An exposed tryptophan, a few aliphatic side chains and a stretch of loop backbone, bordered by charges of both signs, made up the site on bacterial thioredoxin considered here. The problem for a nanobody was to cover this nonpolar surface while compensating the polar groups around it for the water they lost. All structures and effects on binding were computed, and none was measured.

The target sequence was: MTAFVTEIENNQFDQQVLQQTKPVIVDFWAPWCGPCKAMAPAFASLAEAYQNQMIFTKCDVDINTTVAERYGIKSIPTLMIFQGGTPINSITGMVSQSVLEEAIQKALAGEASPAPFIVN

The starting nanobody, numbered sequentially along its chain, was: QLQLVESGGGLVQPGGSLRLSCEASGFTVRRNALGWYRQAPGKQRELVAYITSEGSTNYADSVKGRFTISRDNAKNTVYLQMNSLRPEDTAIYYCAKLLEVGGRPSPSYWGKGTPVTVSS

Predicted complex (target, then binder):
Amino acid sequence: MTAFVTEIENNQFDQQVLQQTKPVIVDFWAPWCGPCKAMAPAFASLAEAYQNQMIFTKCDVDINTTVAERYGIKSIPTLMIFQGGTPINSITGMVSQSVLEEAIQKALAGEASPAPFIVN
Amino acid sequence: QLQLVESGGGLVQPGGSLRLSCEASGFTVRRNALGWYRQAPGKQRELVAYITSEGSTNYADSVKGRFTISRDNAKNTVYLQMNSLRPEDTAIYYCAKLLEVGGRPSPSYWGKGTPVTVSS
């Protein structure tokens, strides 16, 4: 756990993600997931860099099954960006820090990317 | 709370049939991938069959044509129909909830297992 990434649980998701006025990015992961852990340093670095503009969170899908089911998480890692209580972008699978930063910058500019968004 | 409960194991003669059931709680089988694994004494646990959320099935070569995985969404249950059983099918059979990691199914949660013994 880093100082700039908040771990969230099922019962805190609405308050910590959906009800926030800033954009929120959620890292759906699990402790046994190698690629999830390999991406964590990049996520933590971006969390520090964008701490005043975006809220960075992580959600363990093995513990938080209600939230994982709600958002149809079928693969990990999955990064999902929320704005105004709705998902506006998601990235499935491991990506580079530059790809993740590009997604963050688009969200801060008010862009949505439905192509990576998972429809259930 | 997430739960997988296997049943239907037992003692059967070679050439016989068994149907294993895996009842899920805390998530829906319709929206998730599930699989059957088995572990014979002194061996590593191996994948037998899995079914994706889209309904696609996959089988280990050793069971193709003899075993069928299916699901009943109304009962939130996944089945393994095992026909033409052989002594080498003797194992503890485990149901598992699967997540995709790096393009491959990975167990995220295990049932307790149900023993199957095939002997004369």

In the starting model, the binder's CDR3 loop placed Leu99, Val101, Ser106 and Ser108 against target Trp32, while Glu100 paired its backbone with target Lys74 and Ile76. In CDR1, Thr28, Arg31 and Asn32 met target Glu69, on a helix. Ser53 and Glu54 of CDR2 engaged target Lys74, and framework Leu2 rested on target Thr65.

The first variant combined Ser106→Thr with Ser108→Thr and was a far poorer predicted binder than the start. Both serines had lain against target Trp32, and with a methyl group added to each, the nanobody could no longer be placed reliably. Crowding beside the indole ring was plausible, although this pair alone could not show which edit was responsible.

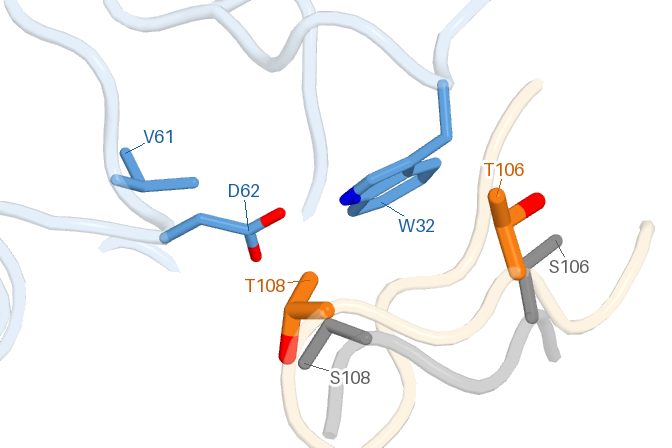
Ser106→Thr and Ser108→Thr beside target Trp32, Val61 and Asp62, with old side chains in gray, new ones in orange and target residues in blue. Throughout, dashed lines are the polar contacts of just the one model drawn; the description keeps to bonds found in a majority of the models.

Arg31→Tyr, in CDR1, was predicted to destabilize the starting complex severely. Arginine had packed against target Glu69, bringing a positive charge near that acid. The variant had no dependable modelled position, so the loss of charge could not be distinguished from a poor fit of the rigid ring.

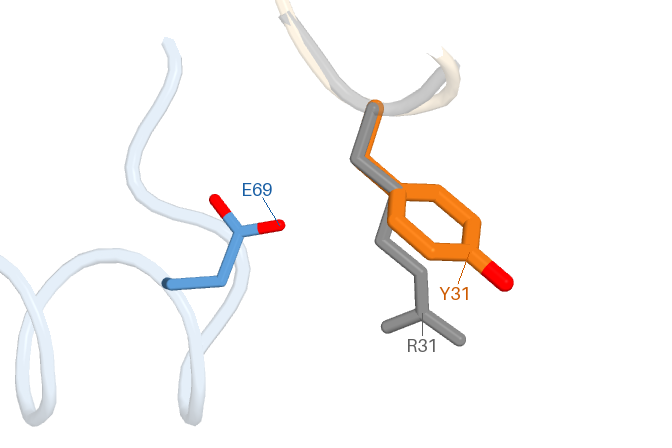
Arg31→Tyr near target Glu69, with the variant overlaid on the earlier pose.

With Ser108→Pro, predicted binding fell far below that of the start. A defined contact with target Trp32 gave way to an uncertain complex. Proline removes both the hydroxyl and the backbone amide hydrogen and restricts the chain, which may have distorted this end of CDR3.

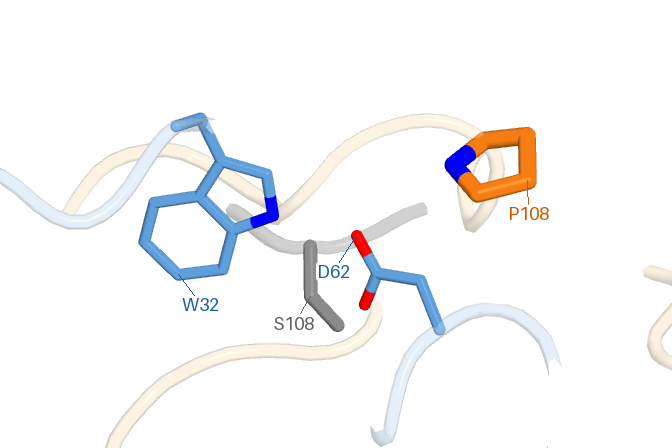
Ser108→Pro superimposed on the earlier pose, beside target Trp32 and Asp62.

Ser106→Thr alone also gave a much poorer predicted binder. Serine had touched target Trp32, whereas the threonine variant found no convincing arrangement, perhaps because branching so near the backbone did not suit the loop. This edit was enough to account for the earlier double variant's result, and the starting design remained in place.

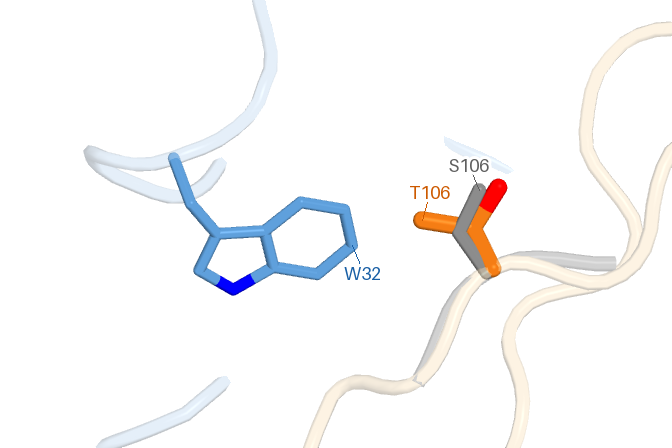
Ser106→Thr next to target Trp32, shown on the earlier pose.

In CDR2, Ser53→Asp was predicted to stabilize the complex. The serine had formed a hydrogen bond with target Lys74; aspartate packed against that lysine and formed a salt bridge with it. A carboxylate alongside the binder's Glu54 probably complemented the positive charge better than a neutral hydroxyl had. This became the best design so far, and Asp53 was carried forward.

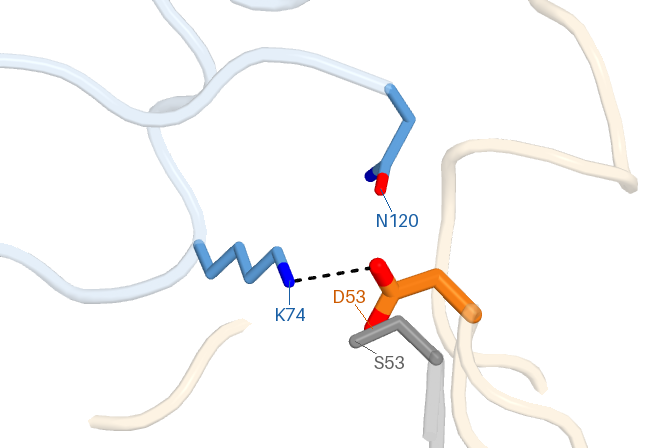
Ser53→Asp with target Lys74 and Asn120.

On that background, Glu100→Phe left predicted binding about the same and was not retained. Like glutamate, phenylalanine lay against target Ser75 and made backbone hydrogen bonds to target Lys74 and Ile76. Those bonds require no particular side chain, which may explain why so large a chemical change was tolerated.

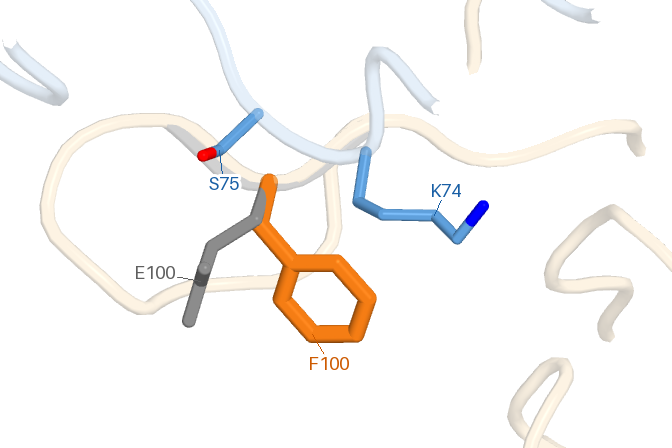
Glu100→Phe beside target Lys74 and Ser75.

Glu100→Trp produced a better predicted binder than the Asp53 design. The backbone pairing and the contact with target Ser75 were as before, so the contacts did not explain the gain. The broad indole may have covered the target loop more fully than either glutamate or phenylalanine. Trp100 joined Asp53 in the best design so far.

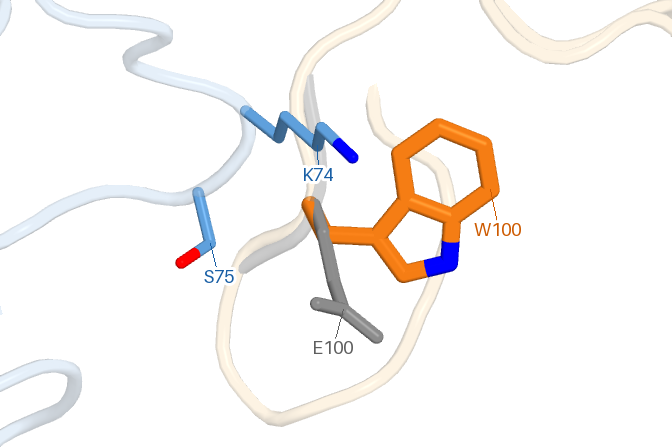
Glu100→Trp beside target Lys74 and Ser75.

Ser106→Gln made no appreciable difference to the predicted stability of this complex. Glutamine preserved the contact with target Trp32, although elsewhere the binder's Arg31 stopped packing against target Asn120. Tolerance of a longer, unbranched residue suggested that threonine's difficulty had been shape more than size. Ser106 was kept.

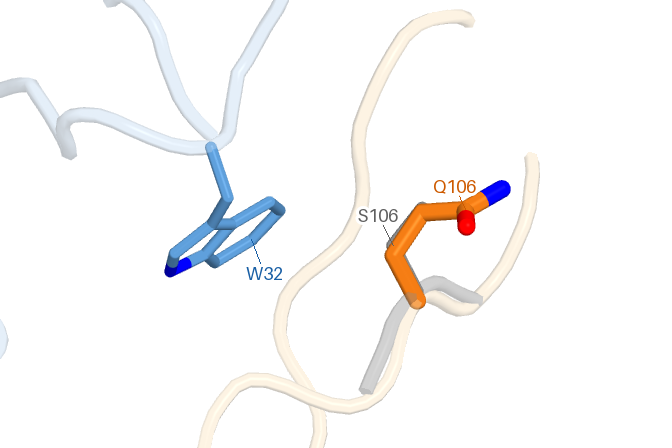
Ser106→Gln against target Trp32.

The Leu99→Lys variant was a far poorer predicted binder than the best design so far. Leucine had nestled among target Trp32, Lys74 and Ile76, and with lysine no trustworthy complex emerged. An ammonium group would presumably be costly to bury among these nonpolar surfaces, particularly close to another lysine.

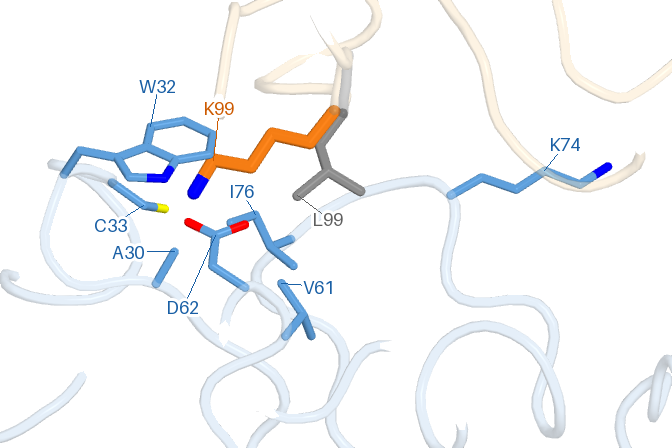
Leu99→Lys overlaid on the earlier pose, among target residues including Trp32, Asp62, Lys74 and Ile76.

Together, Arg31→Leu and Trp100→Phe were predicted to leave binding roughly unchanged. Arginine had touched target Glu69 and the terminal Val119 and Asn120, hydrogen bonding to the backbone of the latter; leucine kept only the Glu69 contact. Phe100 preserved the contacts of tryptophan, while the binder's Thr28 ceased to pack against Glu69. The target's tail thus seemed dispensable, though the edits could have offset each other. Neither was adopted from this variant.

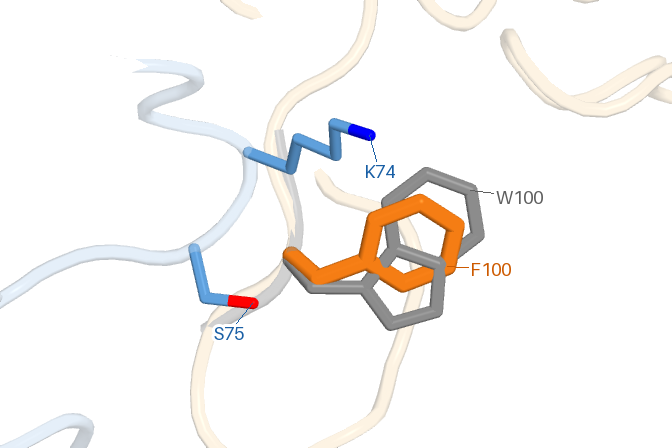
The Trp100→Phe edit with target Lys74 and Ser75.

Pairing Phe27→Asn with Leu99→Asp greatly destabilized the modelled complex. Phe27, in CDR1, had only grazed target Thr65 and Glu69, whereas Leu99 had sat among target Trp32, Lys74 and Ile76. The variant's position was too uncertain to interpret. The new charge at position 99 was the likelier cause, but losing the phenyl ring might also have unsettled CDR1.

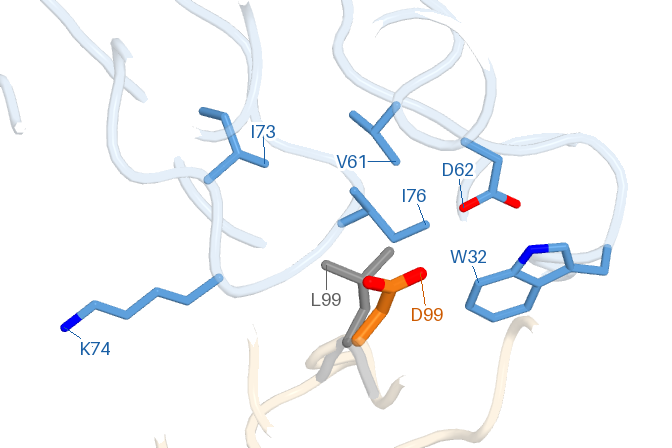
The Leu99→Asp edit of the pair, on the earlier pose, near target Trp32, Val61, Asp62 and Ile76.

Leu99→Phe with Trp100→Phe made a much poorer predicted binder. In the rearranged complex, Phe99 had left the Trp32 patch for the target's helical Thr65, Ala68 and Glu69. Phe100 lost the backbone pairing and merely brushed target Ile73 and Lys74. The binder's Gly26 and Thr28 also gave up hydrogen bonds to Thr65 and Glu69, respectively. Since Phe100 had been tolerated before, suspicion fell on Phe99 or on the combination.

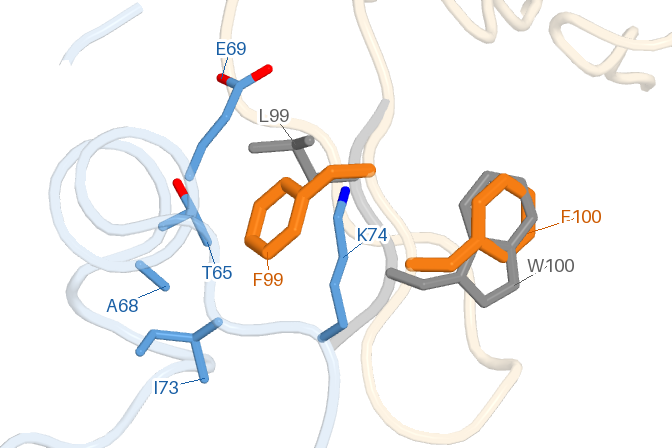
Leu99→Phe and Trp100→Phe near target Thr65, Ala68, Glu69, Ile73 and Lys74, with the old binder overlaid on the new pose.

By itself, Leu99→Asp was predicted to be strongly destabilizing. No well-defined interface replaced leucine's packing against target Trp32, Lys74 and Ile76. A short, strongly hydrated carboxylate probably suited this patch no better than lysine had, and the earlier loss could be explained without any contribution from Asn27.

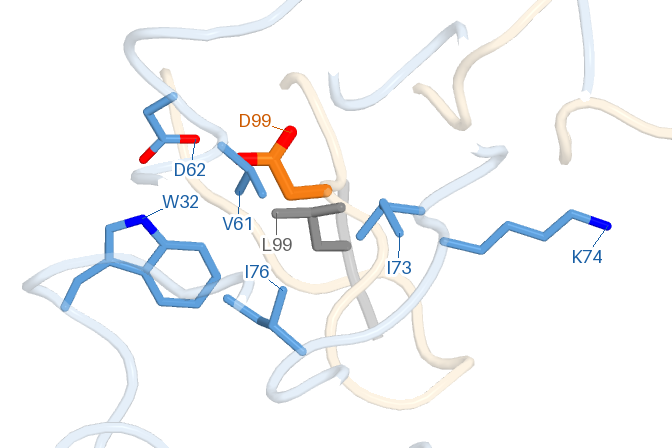
Leu99→Asp superimposed on the earlier pose, amid target Trp32, Val61, Asp62, Ile73, Lys74 and Ile76.

Predicted binding also dropped sharply with Leu99→Pro. The contacts around target Trp32 could no longer be assigned with confidence. Proline is nonpolar but lacks leucine's reach, and it may have bent the chain just before the binder's Trp100 paired with the target backbone. The best design so far still carried only Asp53 and Trp100 as changes.

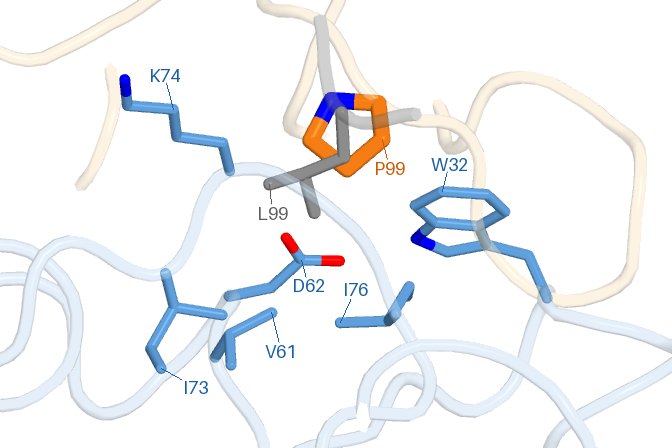
Leu99→Pro on the earlier pose, with target residues including Trp32, Lys74 and Ile76.

Arg31→Leu combined with Leu99→Tyr yielded a better predicted binder. Tyrosine retained the contacts with target Trp32, Lys74 and Ile76 and extended them to Val61 and Ile73. Leu31 stayed against target Glu69, released the target's tail and gained a hydrogen bond from its backbone to Lys74, while the binder's Thr28 lost its packing on Glu69. Fuller coverage of the nonpolar patch was a reasonable explanation, but neither edit was tested alone, and the Phe99 variant cautioned against assuming that any aromatic ring would serve. Both edits entered the best design so far.

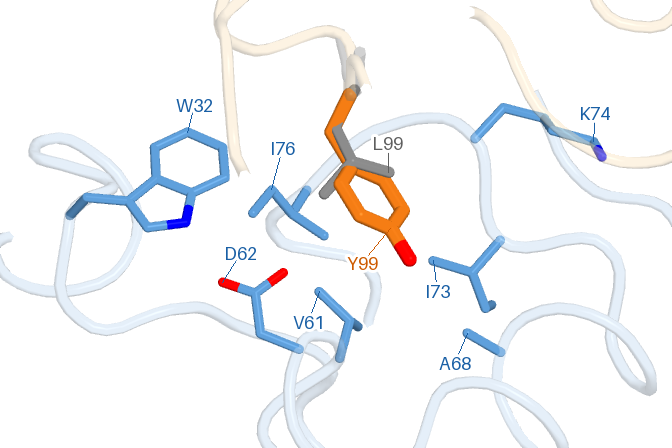
Leu99→Tyr among target Trp32, Val61, Asp62, Ala68, Ile73, Lys74 and Ile76.

Relative to that design, Ser108→Tyr was predicted to destabilize the complex greatly. Tyrosine still touched target Trp32 and also reached Asp62, but the backbone hydrogen bond from the binder's Leu31 to target Lys74 disappeared. The bulky ring may have gained its local contact by shifting the rest of the interface.

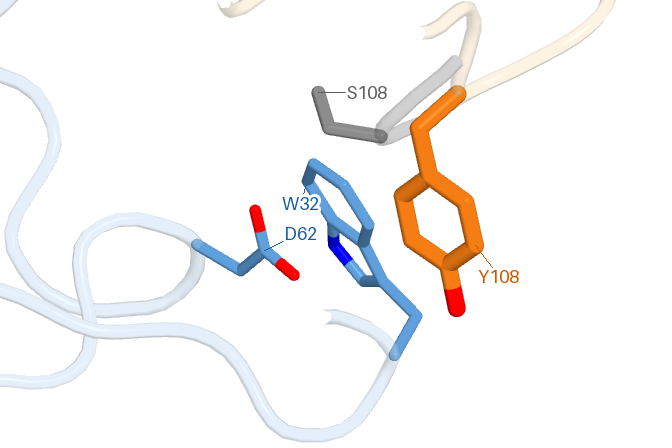
Ser108→Tyr beside target Trp32 and Asp62.

Tyr99→Gln gave a far poorer predicted binder, and tyrosine was retained. The ring had spanned target Trp32, Val61, Ile73, Lys74 and Ile76, whereas the glutamine variant could not be positioned reliably. A flexible, polar amide was probably an inadequate cover for this surface, even without a charge.

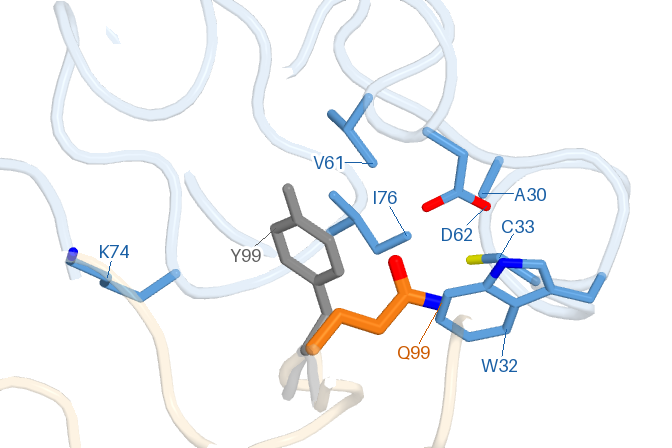
Tyr99→Gln overlaid on the earlier pose, near target Trp32, Val61, Lys74 and Ile76.

The best design overall carried Arg31→Leu, Ser53→Asp, Leu99→Tyr and Glu100→Trp. It was a far better predicted binder than the start, and its interface was modelled with confidence.

Its sequence was: QLQLVESGGGLVQPGGSLRLSCEASGFTVRLNALGWYRQAPGKQRELVAYITDEGSTNYADSVKGRFTISRDNAKNTVYLQMNSLRPEDTAIYYCAKLYWVGGRPSPSYWGKGTPVTVSS

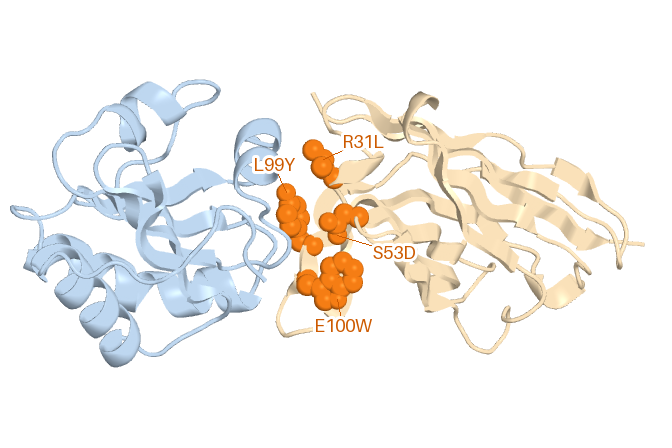
The whole final complex, with the target in pale blue, the binder in pale orange and side chains that differ from the start as orange spheres.

Taken together, the predictions favored a binder whose CDR3 covered the nonpolar patch around target Trp32 and Ile76 and paired its backbone with target Lys74 and Ile76. That meant tyrosine at binder position 99, supported only in company with Leu31, and tryptophan at the more permissive position 100, next to the unvaried Val101. Around this core, they favored an acid at position 53 facing target Lys74, and the best design kept hydrogen bonds from Gly26, Thr28 and Asn32 to the helix bearing target Thr65 and Glu69. Beside Trp32, serine suited position 108, and serine or glutamine suited position 106. The predictions weighed against charged residues, glutamine or proline at 99, phenylalanine at both 99 and 100, tyrosine at 31, threonine at 106, and proline or tyrosine at 108.